# Nanobody variants against a PTS sugar transporter subunit IIB

The target was subunit IIB of a PTS sugar transporter from the Terrabacteria group.

Target sequence: MPVKTIMLVCNAGMSTSMLVNKMNQVVEKENKEYTIFAVSSSRVQEEIASKNIDLILLGPQIRYMEDSIKSQVGDVPVHVIDMLDYGTMNAAHVLQTVEDYIMKDDTNE

Starting nanobody, numbered sequentially along the chain: EVQLVESGGGLVQAGGSLRLSCVASGIDSSKSMMAWYRQPPGNERDWVATIFEDITPYADSVKGRFTVSRDNAKNTLYLQMNSLEPEDTATYYCWDFDNQIWGQGTLVTVSS

Co-folded model of the target and the binder:
């Protein structure tokens, strides 16, 4: 049962830390097997080179960087977090979207 | 430069009402996603309500009691708090998603 590693990419800030903390609380409460952490956009290449990242989530405020991030990370899927989910700290829905995306990626090309 | 300033907090009896204001300066917040958060004493900051276009979601604990709105002409976000309970005691913060800024907060104390 492989642990999936989810990397959030966003500008540094308290709001991103709050979302990651809430997502980790859901992961623990529901006994899910995810490792979730956040980095700034400047550290993406370093993290990709040193870790097996299964999915990259972009904070919606850096949506404009989506193509640039995709070019840096090769085949790692990149998904922009829904603005309303981010704005309401809806960690459970963000995780559901992650699970739907990972299942889609695992069964699709 | 760019800042959010909350006001309207104070001491109120349980069952009472307060209206908080958040004035944005240095930015046009009229199309921004904006939100209210609160930090109870000794606890982490929790989401309360958001306004984005026509969408105004609320935390379950405040639904039916709190109403978020904004006055674009005054660049001001409001939180109308009715039927206040002691559990609503917190410092209330305004947040502007588009600019990634927080206000300094306004303290609400609800006595039983």
């Amino acid at each position: 049962m492989p642990v999936k590693t989810i990397m959030l990419v966003c500008n540094a800030g308290m709001s991103t830390s709050m979302l990651v903390n809430k997502m980790n609380q859901v992961v623990e409460k529901e006994n899910k097997e995810y490792t979730i952490f956040a980095v700034s956009s400047s550290r993406v290449q370093e993290e990709i080179a040193s870790k097996n990242i299964d999915l990259i989530l972009l904070g919606p405020q850096i949506r404009y960087m989506e193509d640039s991030i995709k070019s840096q990370v090769g085949d790692v899927p990149v998904h922009v977090i829904d603005m309303l989910d981010y704005g309401t700290m809806n960690a459970a829905h963000v995780l559901q979207t992650v699970e739907d995306y990972i299942m889609k990626d695992d069964t699709n090309e | 430069e760019v800042q959010l300033v909350e006001s309207g907090g104070g001491l109120v009896q349980a069952g009472g009402s307060l209206r908080l204001s958040c004035v944005a300066s240095g930015i046009d917040s009229s199309k921004s996603m904006m939100a209210w958060y609160r930090q109870p004493p000794g606890n982490e900051r929790d989401w309360v309500a958001t306004i984005f276009e026509d969408i105004t979601p609320y935390a379950d604990s405040v639904k039916g009691r709190f109403t978020v709105s904004r006055d674009n002409a005054k660049n001001t976000l409001y939180l109308q708090m009715n039927s206040l309970e002691p559990e609503d005691t917190a410092t209330y913060y305004c947040w502007d998603f588009d600019n990634q800024i927080w206000g300094q907060g306004t303290l609400v104390t609800v006595s039983s």

All structures and binding changes here came from computational prediction rather than measurement.

## CDR2 and the target's M83–T88 helix

Introduced into the binder, F52->L left the predicted affinity about the same. The CDR2 phenylalanine had rested against target M83, while leucine met neighbouring L84, and binder R45 picked up target M18. One hydrophobic contact apparently stood in for another. The starting design remained the parent sequence.

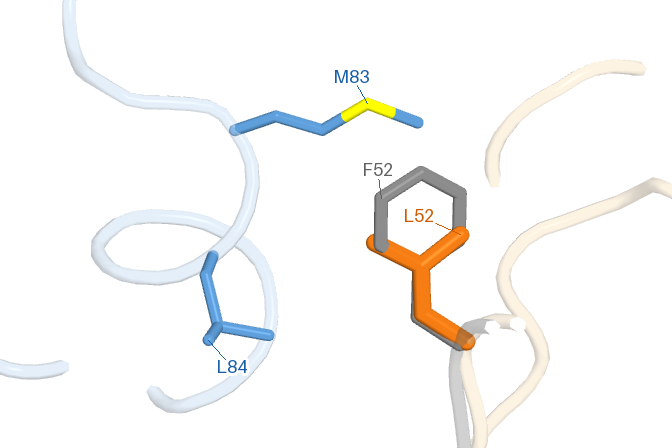
F52->L beside target M83 and L84, with the old side chain gray, the new one orange and target residues blue. Throughout, dashed lines are the polar contacts of just the one model drawn; some don't hold up in repeat predictions, and the text doesn't count them.

Status of T50->Q: predicted affinity diminished versus the parent. Threonine had hydrogen-bonded to the backbone of target G87, and the variant could not be placed reliably. Glutamine may have been too long for a spot so near the target's main chain.

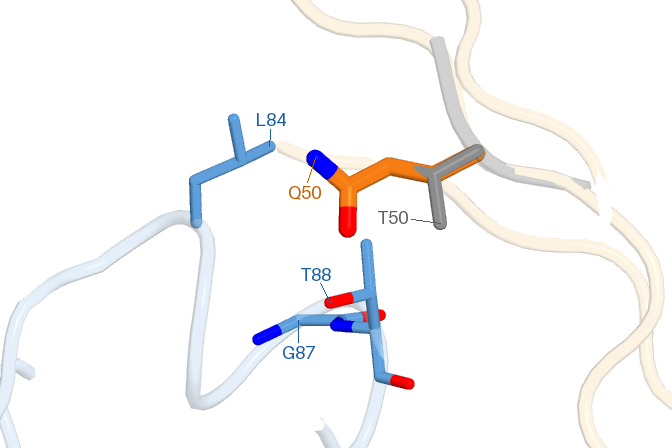
T50->Q laid onto the parent pose, near target L84, G87 and T88.

Looked at T50->A next. Predicted call: enhanced binding. Alanine gave up the G87 hydrogen bond and only grazed target T88, but binder framework residue Y37 now bonded to the G87 backbone. A smaller side chain plausibly let the tyrosine take over. This variant became the parent sequence.

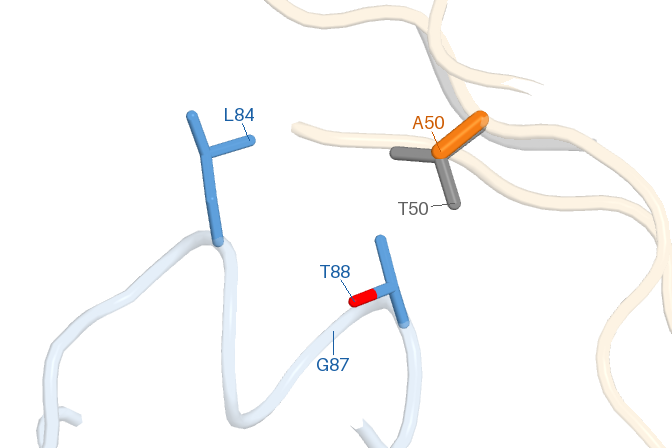
T50->A with target L84, G87 and T88.

## CDR3 and the surface around target S15 and Q61

Predicted engagement of the target by the Q100->L variant waned sharply. The binder's glutamine had touched target A12 and Q61 and hydrogen-bonded to S15 and Q61. Leucine cannot make those side-chain bonds, which may explain why no dependable complex emerged.

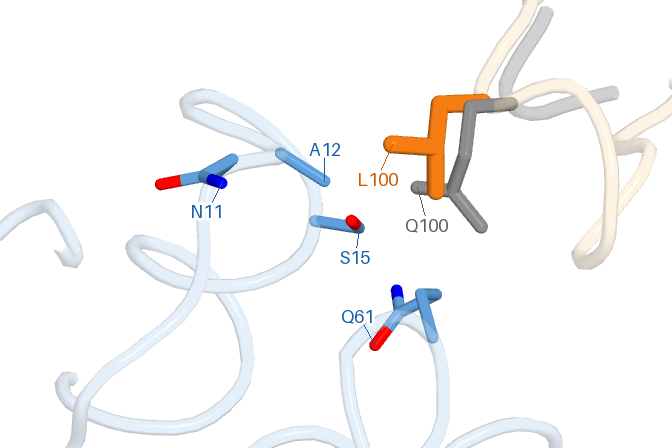
Q100->L laid onto the parent pose, among target N11, A12, S15 and Q61.

Placed in the binder, F97->I severely compromised the predicted affinity. The phenylalanine had lain against target P60, Q61, M83 and Y86, and the variant's pose was uncertain. Isoleucine kept the hydrophobicity, but its shorter, β-branched shape probably fitted this patch poorly.

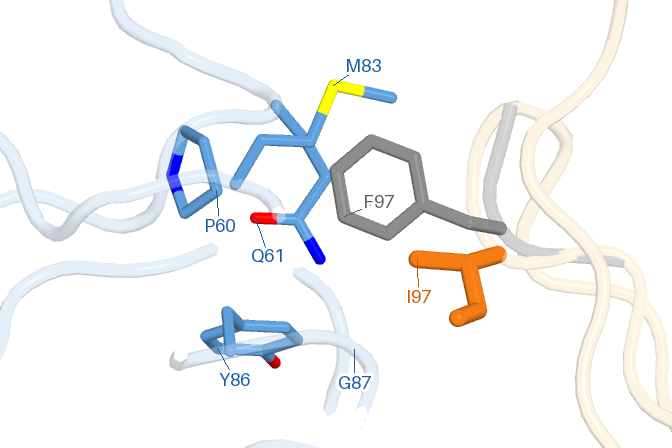
F97->I laid onto the parent pose, facing target P60, Q61, M83, Y86 and G87.

Status of F97->L: modelled affinity far below the parent's. Again no trustworthy pose replaced the ring's contacts. In this parent sequence, moving the branch farther from the backbone did not appear to make up for the lost ring surface.

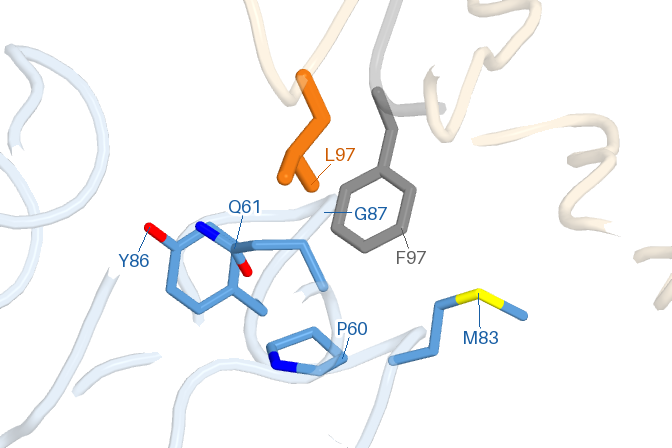
F97->L with target P60, Q61, M83, Y86 and G87.

Looked at A35->R/F97->N together. Predicted call: greatly reduced binding. Binder A35, in CDR1, had just brushed target G87, and the variant had no reliable placement. Arginine could have crowded that spot, and asparagine made a largely hydrophobic contact polar, but their effects could not be separated.

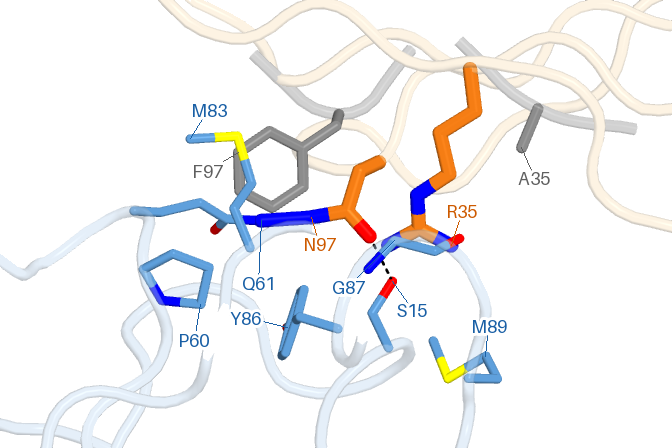
A35->R/F97->N with target S15, P60, Q61, M83, Y86, G87 and M89.

Computed engagement by the Q100->R variant fell steeply. No credible pose succeeded the glutamine's hydrogen bonds to target S15 and Q61. Arginine donates hydrogen bonds readily, so its length or positive charge was the likelier problem.

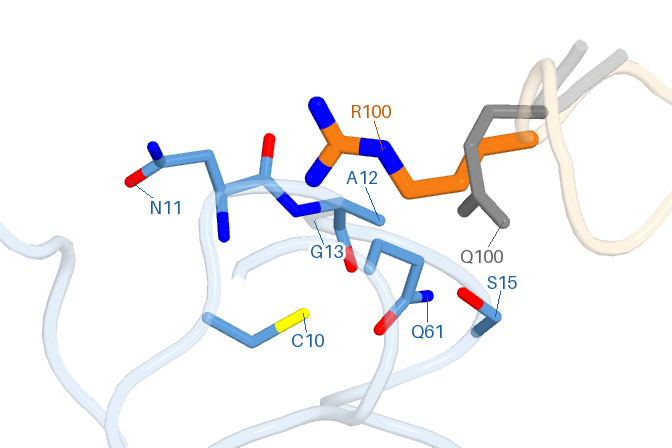
Q100->R laid onto the parent pose, near target C10–G13, S15 and Q61.

## The contacts around target M83 and L84

Introduced into CDR2, F52->E gave a much weaker predicted affinity. In this parent the ring covered target M83 and L84, and the variant's position was unresolved. Leucine had been tolerated here earlier, suggesting that the trouble lay in setting a charge against greasy side chains.

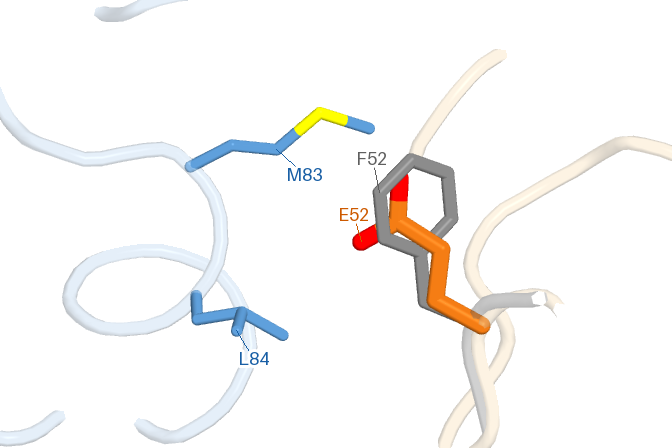
F52->E laid onto the parent pose, beside target M83 and L84.

Status of F97->R: predicted affinity heavily diminished. The ring's contacts with target P60, Q61, M83 and Y86 gave way to an uncertain pose. Partly burying a charged group there, with no evident acidic partner, was probably costly.

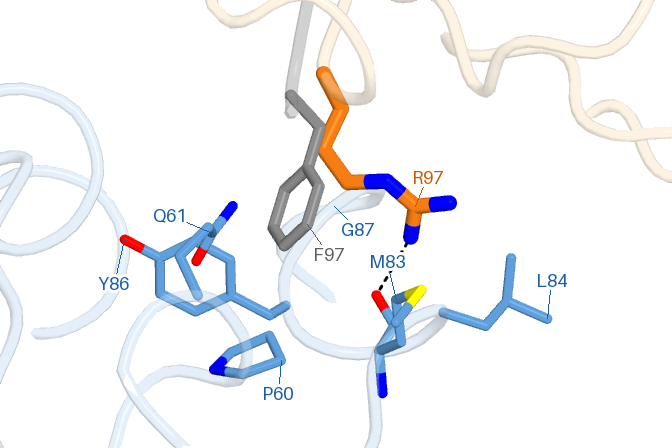
F97->R with target P60, Q61, M83, L84, Y86 and G87.

Looked at M33->L in CDR1. Predicted call: essentially no effect on binding. Methionine had touched target M83, L84 and G87, and leucine kept L84 and G87. A similarly sized hydrophobic residue seemed to serve about as well, and the parent sequence kept M33.

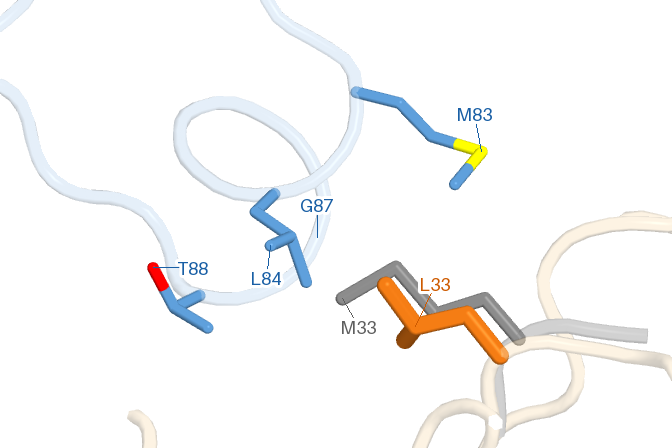
M33->L with target M83, L84, G87 and T88.

## CDR3 and its neighbours in CDR1 and CDR2

Predicted engagement by the Q100->D variant intensified greatly. Aspartate kept the target A12 contact and S15 hydrogen bond, let go of Q61, and bonded to the backbone of target G13. The backbone of binder F97 now hydrogen-bonded to Q61, while binder M33 lost target L84.

Target G13 sits just before a helix begins, where exposed backbone NH groups often welcome a short, negatively charged side chain. That would also fit the results for leucine and arginine. The variant became the parent sequence, carrying A50 and D100.

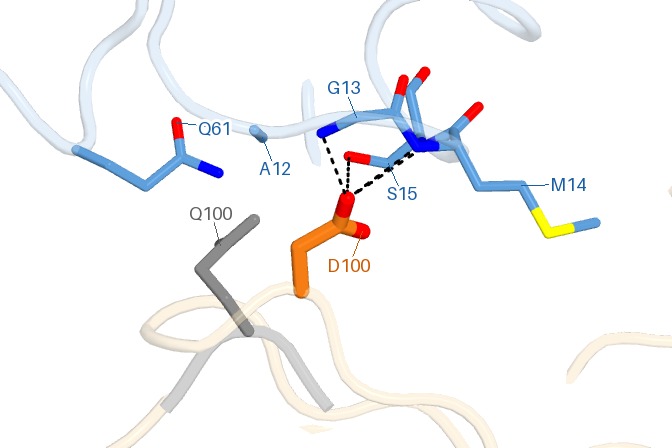
Q100->D with target A12, G13, M14, S15 and Q61.

Introduced together, F52->L/D100->Y badly compromised the predicted affinity. Binder F52 had contacted target M83, and D100 had bonded to G13 and S15; the variant could not be positioned with confidence. Since F52->L alone was neutral in the starting design, the bulky, uncharged tyrosine was the likelier cause, though it was not tested alone.

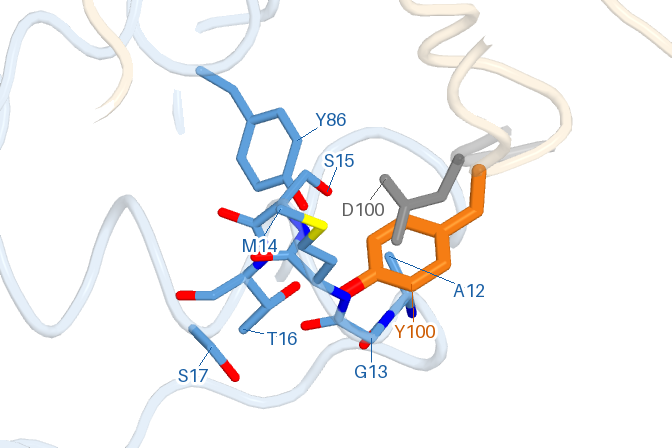
D100->Y laid onto the parent pose, near target A12–S17 and Y86.

Status of F97->Y: computed affinity below the parent's. Tyrosine retained the contacts with target P60, Q61, M83 and Y86 and the hydrogen bond from its own backbone to Q61, and added a bond to the Q61 backbone. The contacts did not explain the decline, although stripping water from the hydroxyl may have cost more than the bond returned.

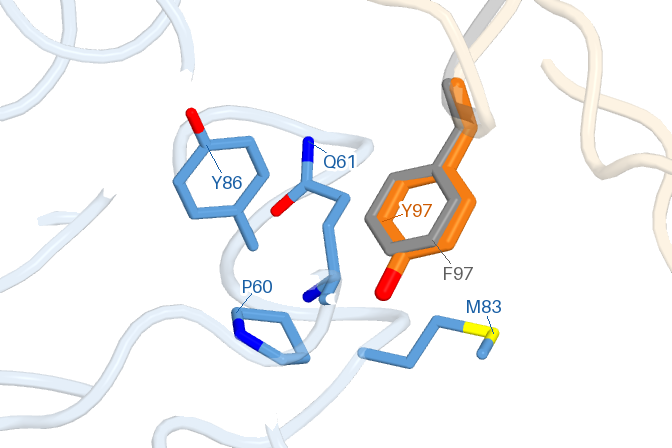
F97->Y with target P60, Q61, M83 and Y86.

Looked at A50->L/D100->I. Predicted call: much reduced binding. The binder shifted, with leucine meeting target M83 and G87 where alanine had skimmed T88. Isoleucine touched target M14 and S15 without the aspartate's hydrogen bonds. Binder M33 left G87 for target P60, Q61 and Y86, and binder Y37 lost target M18 and M89. Added bulk at 50, lost polarity at 100, or both could have been responsible.

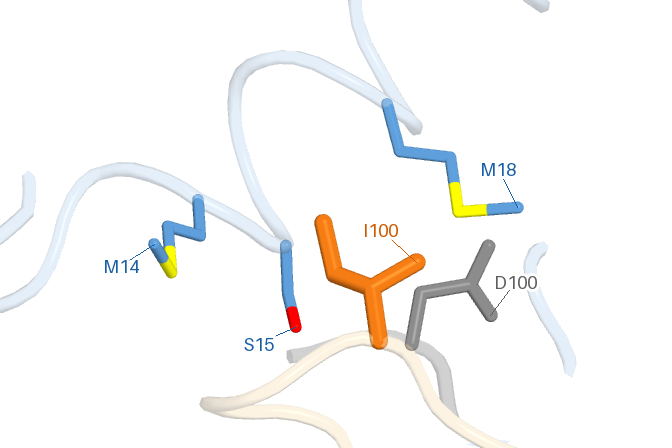
D100->I near target M14, S15 and M18, with the parent binder laid onto the new pose.

Modelled engagement by the M33->L/F97->L variant strengthened. Binder L33 kept target M83 and G87 and added L84. Binder L97 still met target Q61, M83 and Y86, but lost P60 and the backbone hydrogen bond to Q61. Elsewhere, binder F52 gained target L84 and binder W95 gained M89, while D100 lost its bond to G13.

Singly, before D100 was present, M33->L had been neutral and F97->L strongly unfavourable. The leucines may have fitted better as a pair, or the aspartate may have steadied CDR3 enough to accept a smaller residue at 97. Neither mutation could be credited alone, and both were kept.

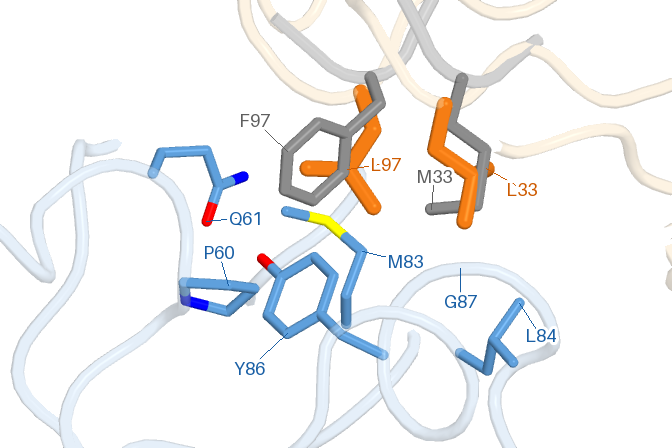
M33->L/F97->L with target P60, Q61, M83, L84, Y86 and G87.

## The complex as a whole

The best design was M33->L/T50->A/F97->L/Q100->D. It had a confidently modelled interface and was predicted to bind far better than the starting nanobody.

Final sequence: EVQLVESGGGLVQAGGSLRLSCVASGIDSSKSLMAWYRQPPGNERDWVAAIFEDITPYADSVKGRFTVSRDNAKNTLYLQMNSLEPEDTATYYCWDLDNDIWGQGTLVTVSS

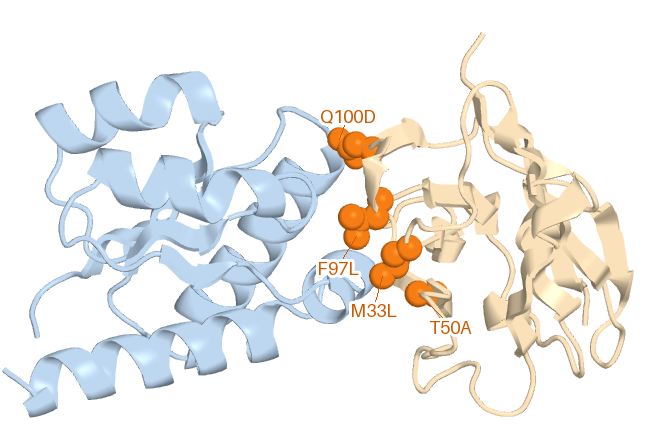
The final complex, with the target pale blue, the binder pale orange and the side chains that differ from the start as orange spheres.

## What the predictions favoured

The predictions favoured hydrophobic cover over the target's M83–M89 stretch, supplied by binder L33, F52, I55, W95 and L97. Position 52 accepted phenylalanine or leucine, and position 33 methionine or leucine. Position 97 was sensitive to shape and context: phenylalanine served, while leucine did well only alongside L33 and D100.

Binder framework residues, never varied, completed the modelled interface. Y37 met target M18 and M89, W47 met T88, R45 and W102 covered M14 and M18, and D46 formed a salt bridge with K22.

Position 50 did best with alanine, which left Y37 bonded to the target's G87 backbone. Position 100 did best with a short, acidic side chain hydrogen-bonded to target S15, the largest predicted gain from a single mutation.

The predictions argued against glutamate at binder position 52; isoleucine, arginine or tyrosine at 97; longer side chains at 50; and hydrophobic or positively charged residues at 100. Hydrogen bonds alone were a poor guide, since Y97 added one and was predicted to bind worse, while A50 gave up its own and was predicted to bind better.